Tuning a minibinder against a NarL/FixJ response regulator

The target is a DNA-binding NarL/FixJ family response regulator from Dermacoccaceae, possibly just one domain: MTDGTDLAARAEADDNSAGAVRPRVALVDDLHVVRAGFAAIHPRLEVVATYPTVEQFLRDAPEVDAVVSDLKLANTTHPGVLQGRRAIRALADEGLRVCIYTEESRPFVLAQCLRAGASGITHKYDDPEVTTDAITRVAAGQFVITPGLVGVAEVLQRHGQLPEVTDKQLEVLRERARGLSWQQIAGKHYITVASARNRMDAVTEKFAGYLRNASPADIEREFGLRPGDLLDE

The starting design is a three-helix minibinder: MSSKELEELLELMIIIMRLKQNSEDEEEIAEFDAIFDILILQFMVKFQRSPDDEEERKKLKKIYRELIKDLNKNDDERIEKIKKKRR

Predicted structure:
Amino acid sequence: MTDGTDLAARAEADDNSAGAVRPRVALVDDLHVVRAGFAAIHPRLEVVATYPTVEQFLRDAPEVDAVVSDLKLANTTHPGVLQGRRAIRALADEGLRVCIYTEESRPFVLAQCLRAGASGITHKYDDPEVTTDAITRVAAGQFVITPGLVGVAEVLQRHGQLPEVTDKQLEVLRERARGLSWQQIAGKHYITVASARNRMDAVTEKFAGYLRNASPADIEREFGLRPGDLLDE
Amino acid sequence: MSSKELEELLELMIIIMRLKQNSEDEEEIAEFDAIFDILILQFMVKFQRSPDDEEERKKLKKIYRELIKDLNKNDDERIEKIKKKRR
Repeated sequence: MTDGTDLAARAEADDNSAGAVRPRVALVDDLHVVRAGFAAIHPRLEVVATYPTVEQFLRDAPEVDAVVSDLKLANTTHPGVLQGRRAIRALADEGLRVCIYTEESRPFVLAQCLRAGASGITHKYDDPEVTTDAITRVAAGQFVITPGLVGVAEVLQRHGQLPEVTDKQLEVLRERARGLSWQQIAGKHYITVASARNRMDAVTEKFAGYLRNASPADIEREFGLRPGDLLDE
Repeated sequence: MSSKELEELLELMIIIMRLKQNSEDEEEIAEFDAIFDILILQFMVKFQRSPDDEEERKKLKKIYRELIKDLNKNDDERIEKIKKKRR
């Protein structure tokens, strides 16, 4: 009996050893001490440049495999700079692989960073080796959430898998998404318009119930960092 | 986890994106955004742990990236329409 995990880990290690090229990365972080120390902390990365703002990174346009960026970039020196969701959008729209390097832990803030186009998220308190591995994998085109943030995802996972959507409900959702009217859907399924509408409403109610029972985000919003500063349009 | 589950997540994300695009109800749009955020987290966790068939993983990544790009383009267009109405 062979442990498949051991085989995968061995194959990955051999690949890195046989032809690994240090990924070329740039760091965007407003703190000088972070910029000054980043390459020393992560010697397996080729840190080609560091920048205090996304705007400076975009002007220089270095050739990189990934950009590592903090979410919080505005400060007294650069108060109006891109940060949060808008920073991620600006980088991802350029076709860059974006790895977020953050102290933010709230699930819906992190989800919106992913929705804005980030390929990975690392927590600033993660072990440097964990961060290096995550950035390397993002630079190779992978999606990564580090173990320091896995607990966030596990809160959502503990509240269950996706709410169950029946085949009948899913078919109504598909037809509505394709632009069929409620009358067309009802006719196709030999049901009333009210019944067709209720199939869609049952799905949205399942997700609303899931959010009410599984969402620590409302509590985290109330007691944590204000998401608005990072999620502004 | 099988690629089938990941494909089902992506299909549901596409459906939700289209329902959001077709909606003019702000409350409904907000619900779809919250649903979408849940689906993204679930996809990322499951994709990170799935067995590796490199061709299948490449296909799923491409679909996800195109979906995110389309969602953001749709949001940009909707926001632009709102700004024009307020002029």

The binder has 87 residues, and every residue named with a higher number is the target's. Helix 1 lies against target L173 through A177. Helix 2 runs past F207, R115 and F143, and helix 3 reaches F143, R115 and R89. All complexes here are computer models, so every binding outcome is predicted rather than measured. Each design is made from, and compared with, the best so far, called the template.

What does I38S/K61Q do? I38 rests on target F108, Y210 and L211, while K61 touches F143 and hydrogen bonds to the G141 backbone.

Prediction: The pair is advantageous and becomes the template. S38 sits against F207, and Q61 adds a hydrogen bond to the F143 backbone. An amide can both donate and accept hydrogen bonds, which may suit this loop, though either mutation could be responsible.

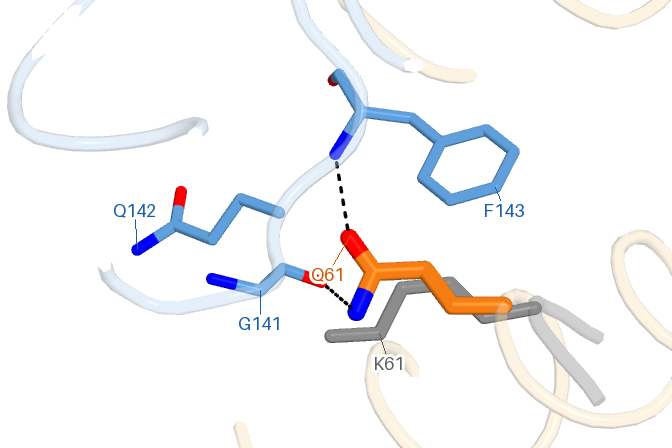
K61Q beside target G141, Q142 and F143, with the old side chain gray, the new one orange and target residues blue. These views use one predicted model apiece and draw its polar contacts as dashes; the discussion ignores those that don't recur across predictions.

How does E11Y/A30I/Y64F fare? E11 forms a salt bridge with target R174, A30 grazes L211, and Y64 leans on F143.

Prediction: Binding is reduced. Y11 hydrogen bonds to R174, I30 finds no stable partner, and F64 keeps its contact. Losing the charge pair may be the cost.

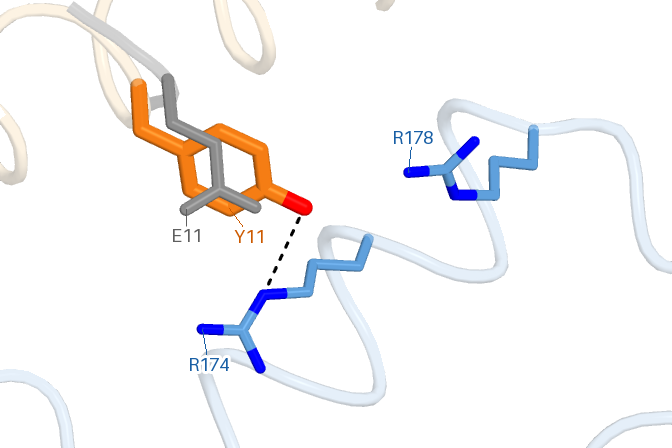
E11Y with target R174 and R178.

What about R18K/L41H? R18 brushes target A177, and L41 nestles against P107, L110 and L162.

Prediction: These mutations are severely damaging. The model cannot place the binder reliably, perhaps because polar histidine suits leucine's greasy surroundings poorly.

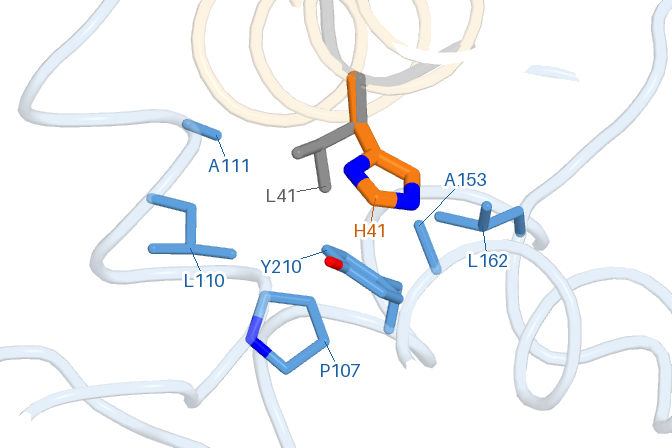
L41H, laid onto the template's pose, among target P107, L110, A111 and L162.

What follows from E11R/E28R/F47N? E11 pairs with target R174, E28 skims M200, and F47 lies on F143.

Prediction: Binding is greatly reduced. The binder shifts, and none of the new residues holds a steady contact. Repulsion from R174 and the lost aromatic packing are both plausible causes.

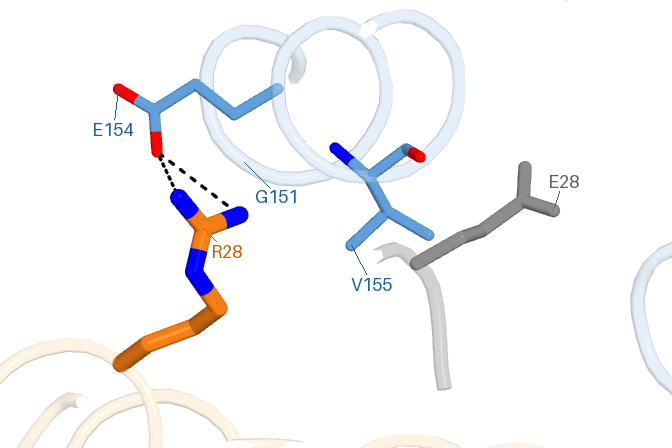
E28R near target G151, E154 and V155, with the old binder laid onto the new pose.

Next is E11W/D37I/R65F. Besides the E11 salt bridge, this alters D37, which touches target A111, hydrogen bonds to Q112 and pairs with R115, and R65, which contacts G141 and F143. What happens?

Prediction: The combination is highly damaging. The binder moves and W11 has no stable partner. I37 and F65 still pack, but their side chains cannot replace the polar bonds, which may explain the decline.

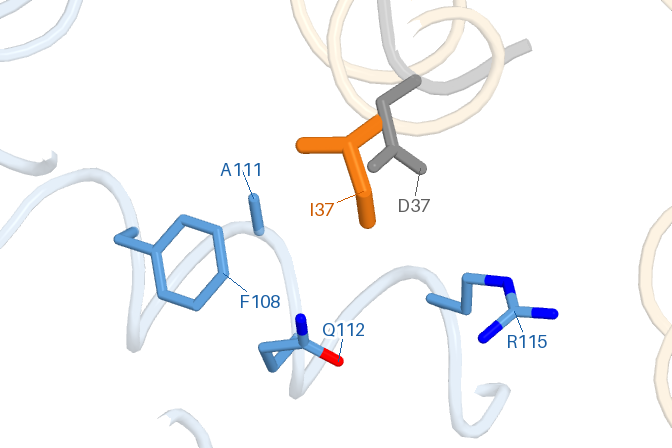
D37I with target F108, A111, Q112 and R115.

Where does D37N/I40D/Y64I lead? D37 bonds to target Q112 and R115, I40 lies against L114 and R115, and Y64 meets F143.

Prediction: Binding is sharply reduced, and no dependable pose emerges. Burying a charge at position 40 is a likely problem, though it is not tested alone.

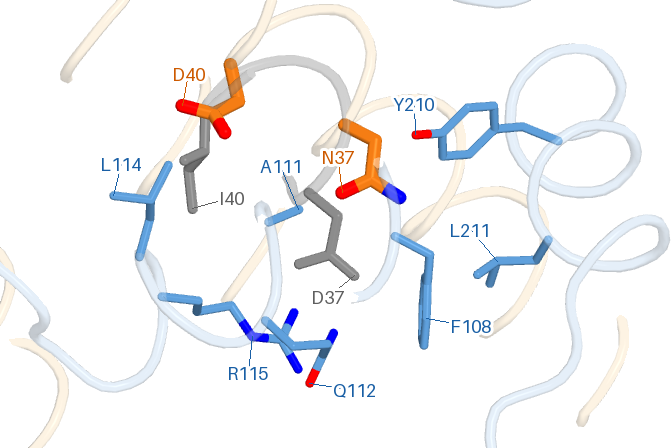
D37N and I40D, laid onto the template's pose, near target Q112, L114 and R115.

What is the effect of I16K/L19W/F47W? I16 just reaches target L173, L19 rests on L173, R176 and A177, and F47 meets F143.

Prediction: This set is strongly damaging. K16 grazes M200, W19 contacts R176, W182 and M200, and W47 stays on F143. Q61 loses its bond to the F143 backbone, so the bulky tryptophans may disturb the fit.

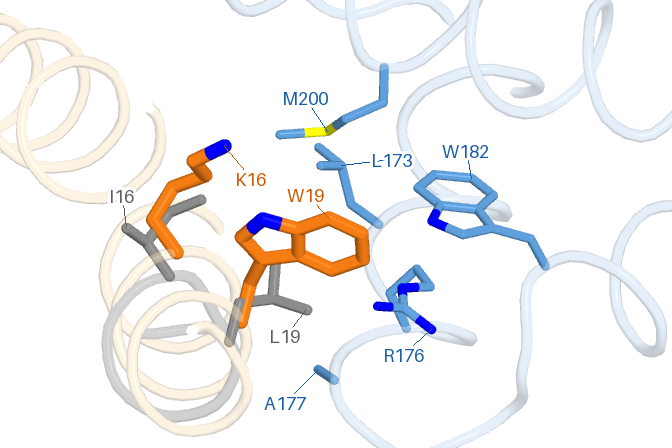
L19W and I16K with target L173, R176, A177, W182 and M200.

Consider E31S/F32Y/V45I, whose original residues touch target T204, M200 and E154, respectively. How does binding respond?

Prediction: It is essentially unchanged, and the template stays. S31 keeps T204, Y32 only brushes M200, and I45 meets A153. These positions seem to allow some variation.

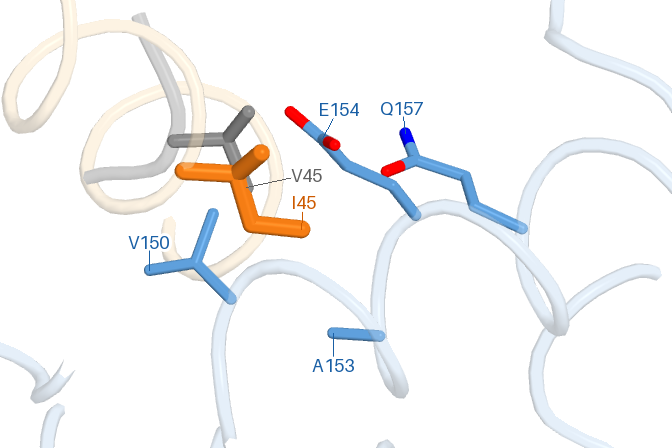
V45I with target V150, A153, E154 and Q157.

What does R18K/D37S/Y64F bring? R18 grazes target A177, D37 engages A111, Q112 and R115, and Y64 contacts F143.

Prediction: The mutations are tolerated, with no gain to carry forward. K18 packs on A177, F64 stays on F143, and S37 keeps only the Q112 hydrogen bond. The salt bridge at 37 therefore looks dispensable here. Suspicion for the earlier losses also moves from R18K to L41H, and from Y64F to E11Y/A30I.

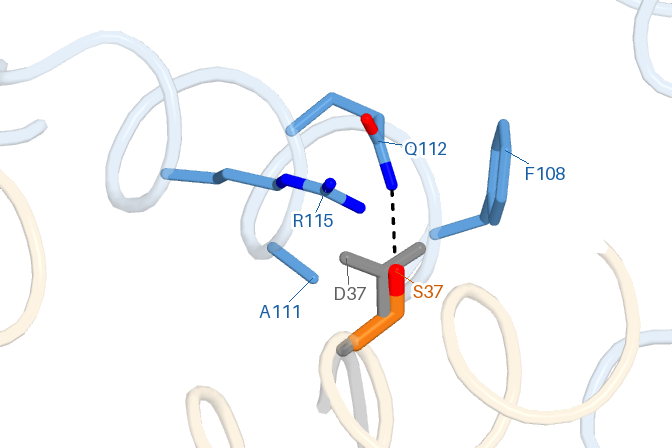
D37S with target F108, A111, Q112 and R115.

And E11F/E28R/Q61H? E11 pairs with target R174, E28 skims M200, and Q61 hydrogen bonds to the G141 and F143 backbones.

Prediction: Binding is much reduced. In a shifted pose, F11 lies on L170 and L173, R28 has no steady partner, and H61 touches the loop without hydrogen bonding. The new packing apparently cannot repay the lost polar bonds.

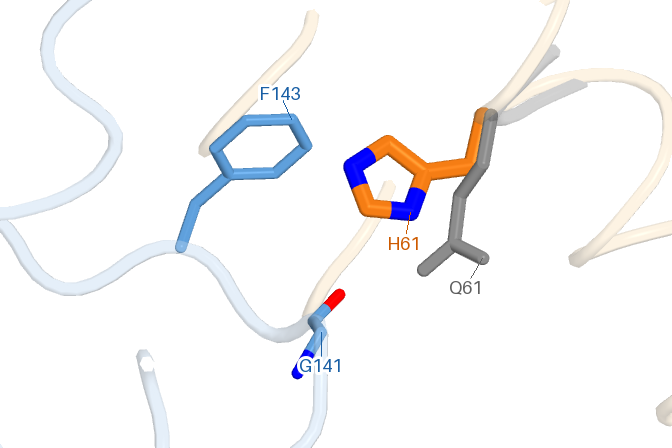
Q61H with target G141 and F143, the old binder laid onto the new pose.

How about E31K/Q48N? E31 touches target T204. Q48 hydrogen bonds to the F143 and I145 backbones and lies against V144, I145 and V150.

Prediction: The pair is damaging. K31 merely brushes L230, and N48 keeps V144 and the I145 bond but loses the rest. Asparagine may be too short to span the site.

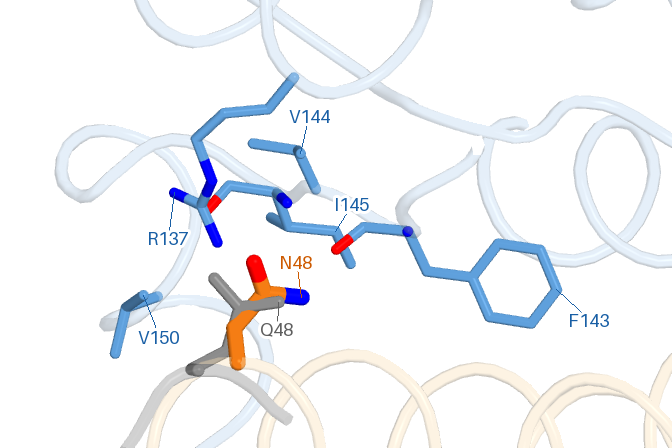
Q48N with target F143, V144, I145 and V150.

What comes of E31Y/I68M/D76S? E31 sits by target T204, I68 rests on R115, and D76 forms a salt bridge with R89.

Prediction: Binding is reduced by a wide margin. Y31 gains contacts with A208 and L211, but M68 only grazes L114 and R115, and S76 loses R89. A looser helix 3 may be the reason.

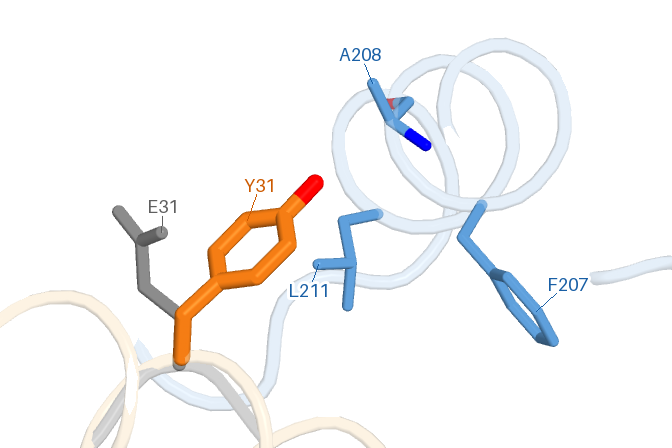
E31Y with target F207, A208 and L211, the old binder laid onto the new pose.

Now take E31D/I35V/N72G. E31 touches target T204, I35 covers V203, T204 and F207, and N72 meets R89 and the R115 backbone. Which way does it go?

Prediction: The changes are damaging. D31 keeps T204, V35 loses V203, and G72 bonds to R89 but gives up R115. Glycine may also destabilize the helix.

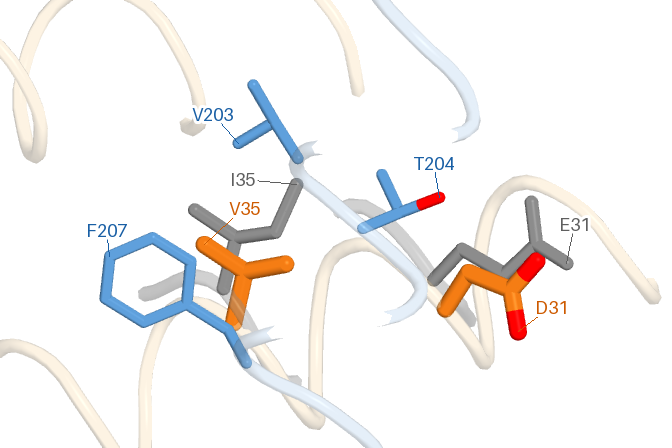
I35V and E31D with target V203, T204 and F207.

What happens with D37F/F47M? D37 engages target A111, Q112 and R115, and F47 packs against F143.

Prediction: Binding is heavily reduced. F37 reaches F108, A111, V152 and F223, and M47 stays on F143, but contacts with R174, M200 and T204 disappear elsewhere. The large ring at 37 may pry the interface out of line.

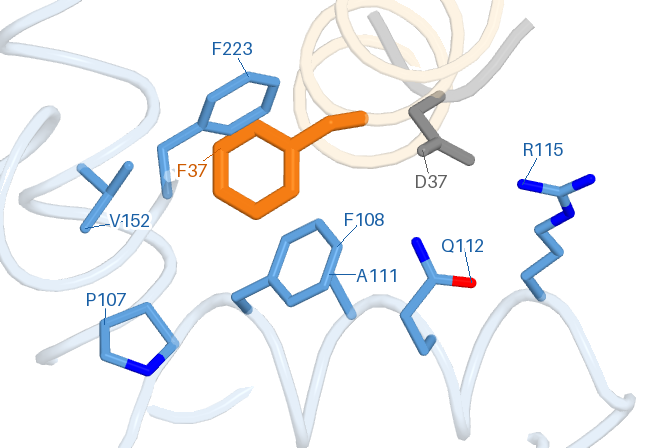
D37F with target F108, A111, Q112, R115, V152 and F223.

How does L19M/D37T/Q48N compare? L19 rests on target L173, R176 and A177, D37 bonds to Q112 and R115, and Q48 bonds to the F143 and I145 backbones.

Prediction: It is very damaging. The binder shifts, carrying M19 to T204 and F207 and T37 to L156, while N48 loses I145. Disturbing three separate anchors may be too much.

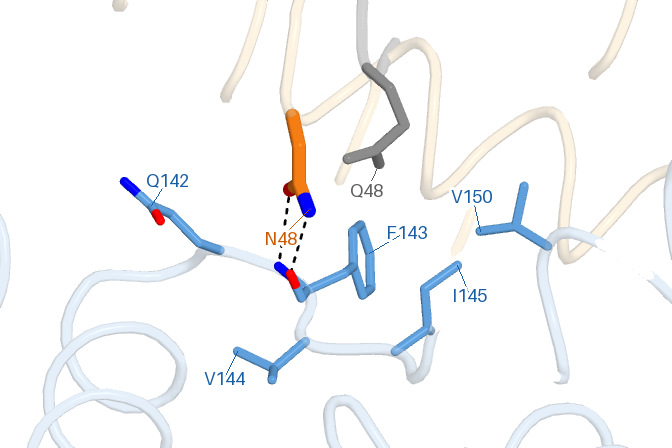
Q48N with target Q142, F143, V144, I145 and V150.

What does E31Q/Q42M/M44A do? E31 touches target T204, Q42 hydrogen bonds to the P163 backbone, and M44 lies on L114, F143 and I145.

Prediction: Binding is improved, and this design becomes the template. Q31 has no steady contact and A44 keeps only F143, while M42 settles against L162, F207 and Y210. Methionine's flexible, nonpolar chain plausibly suits that patch, though its effect is not isolated.

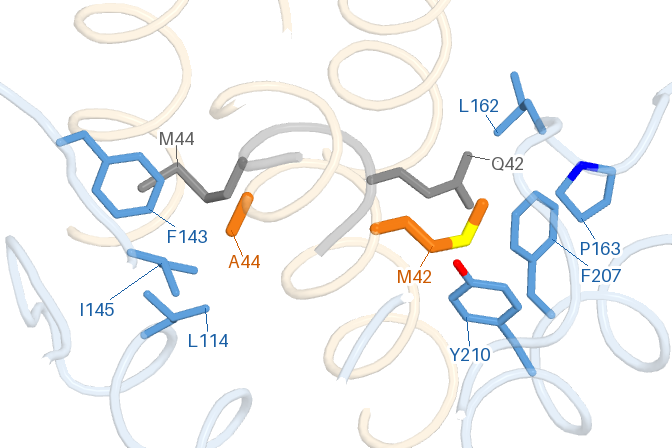
Q42M and M44A with target L114, F143, I145, L162, F207 and Y210.

The best design overall carries E31Q/I38S/Q42M/M44A/K61Q and is predicted to bind better than the start: MSSKELEELLELMIIIMRLKQNSEDEEEIAQFDAIFDSLILMFAVKFQRSPDDEEERKKLQKIYRELIKDLNKNDDERIEKIKKKRR

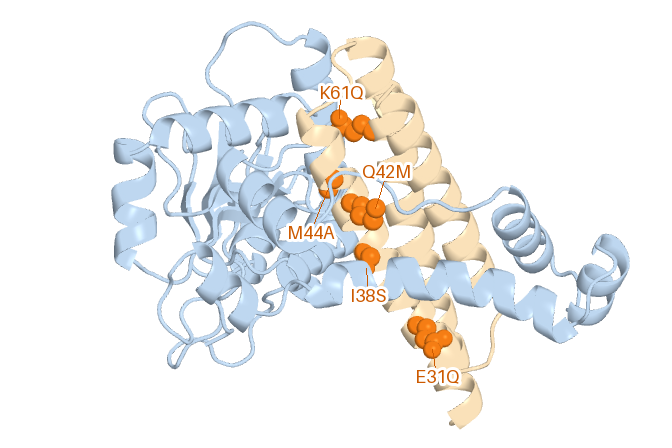
The final complex, with the target pale blue, the binder pale orange and the mutated side chains as orange spheres.

What does this target want? Since the mutations come in groups, each preference is an inference. The predictions favor a nonpolar face on helix 2: I35 and M42 by target F207, I40 by L114, L41 by P107, and F47 on F143. Small residues fit at 38 and 44. Glutamines at 48 and 61 hydrogen bond to the backbone of the loop around F143, and position 64 accepts tyrosine or phenylalanine. At the flanks, the models favor keeping L19 by A177, I68 and N72 by R115, and the acids E11 and D76 opposite R174 and R89. Position 37 accepts aspartate or serine, both able to reach Q112.

The predictions argue against polar or charged residues at 40 and 41, hydrophobic ones at 37, shortening Q48, and replacing E11, L19 or F47, even when the substitute makes new contacts.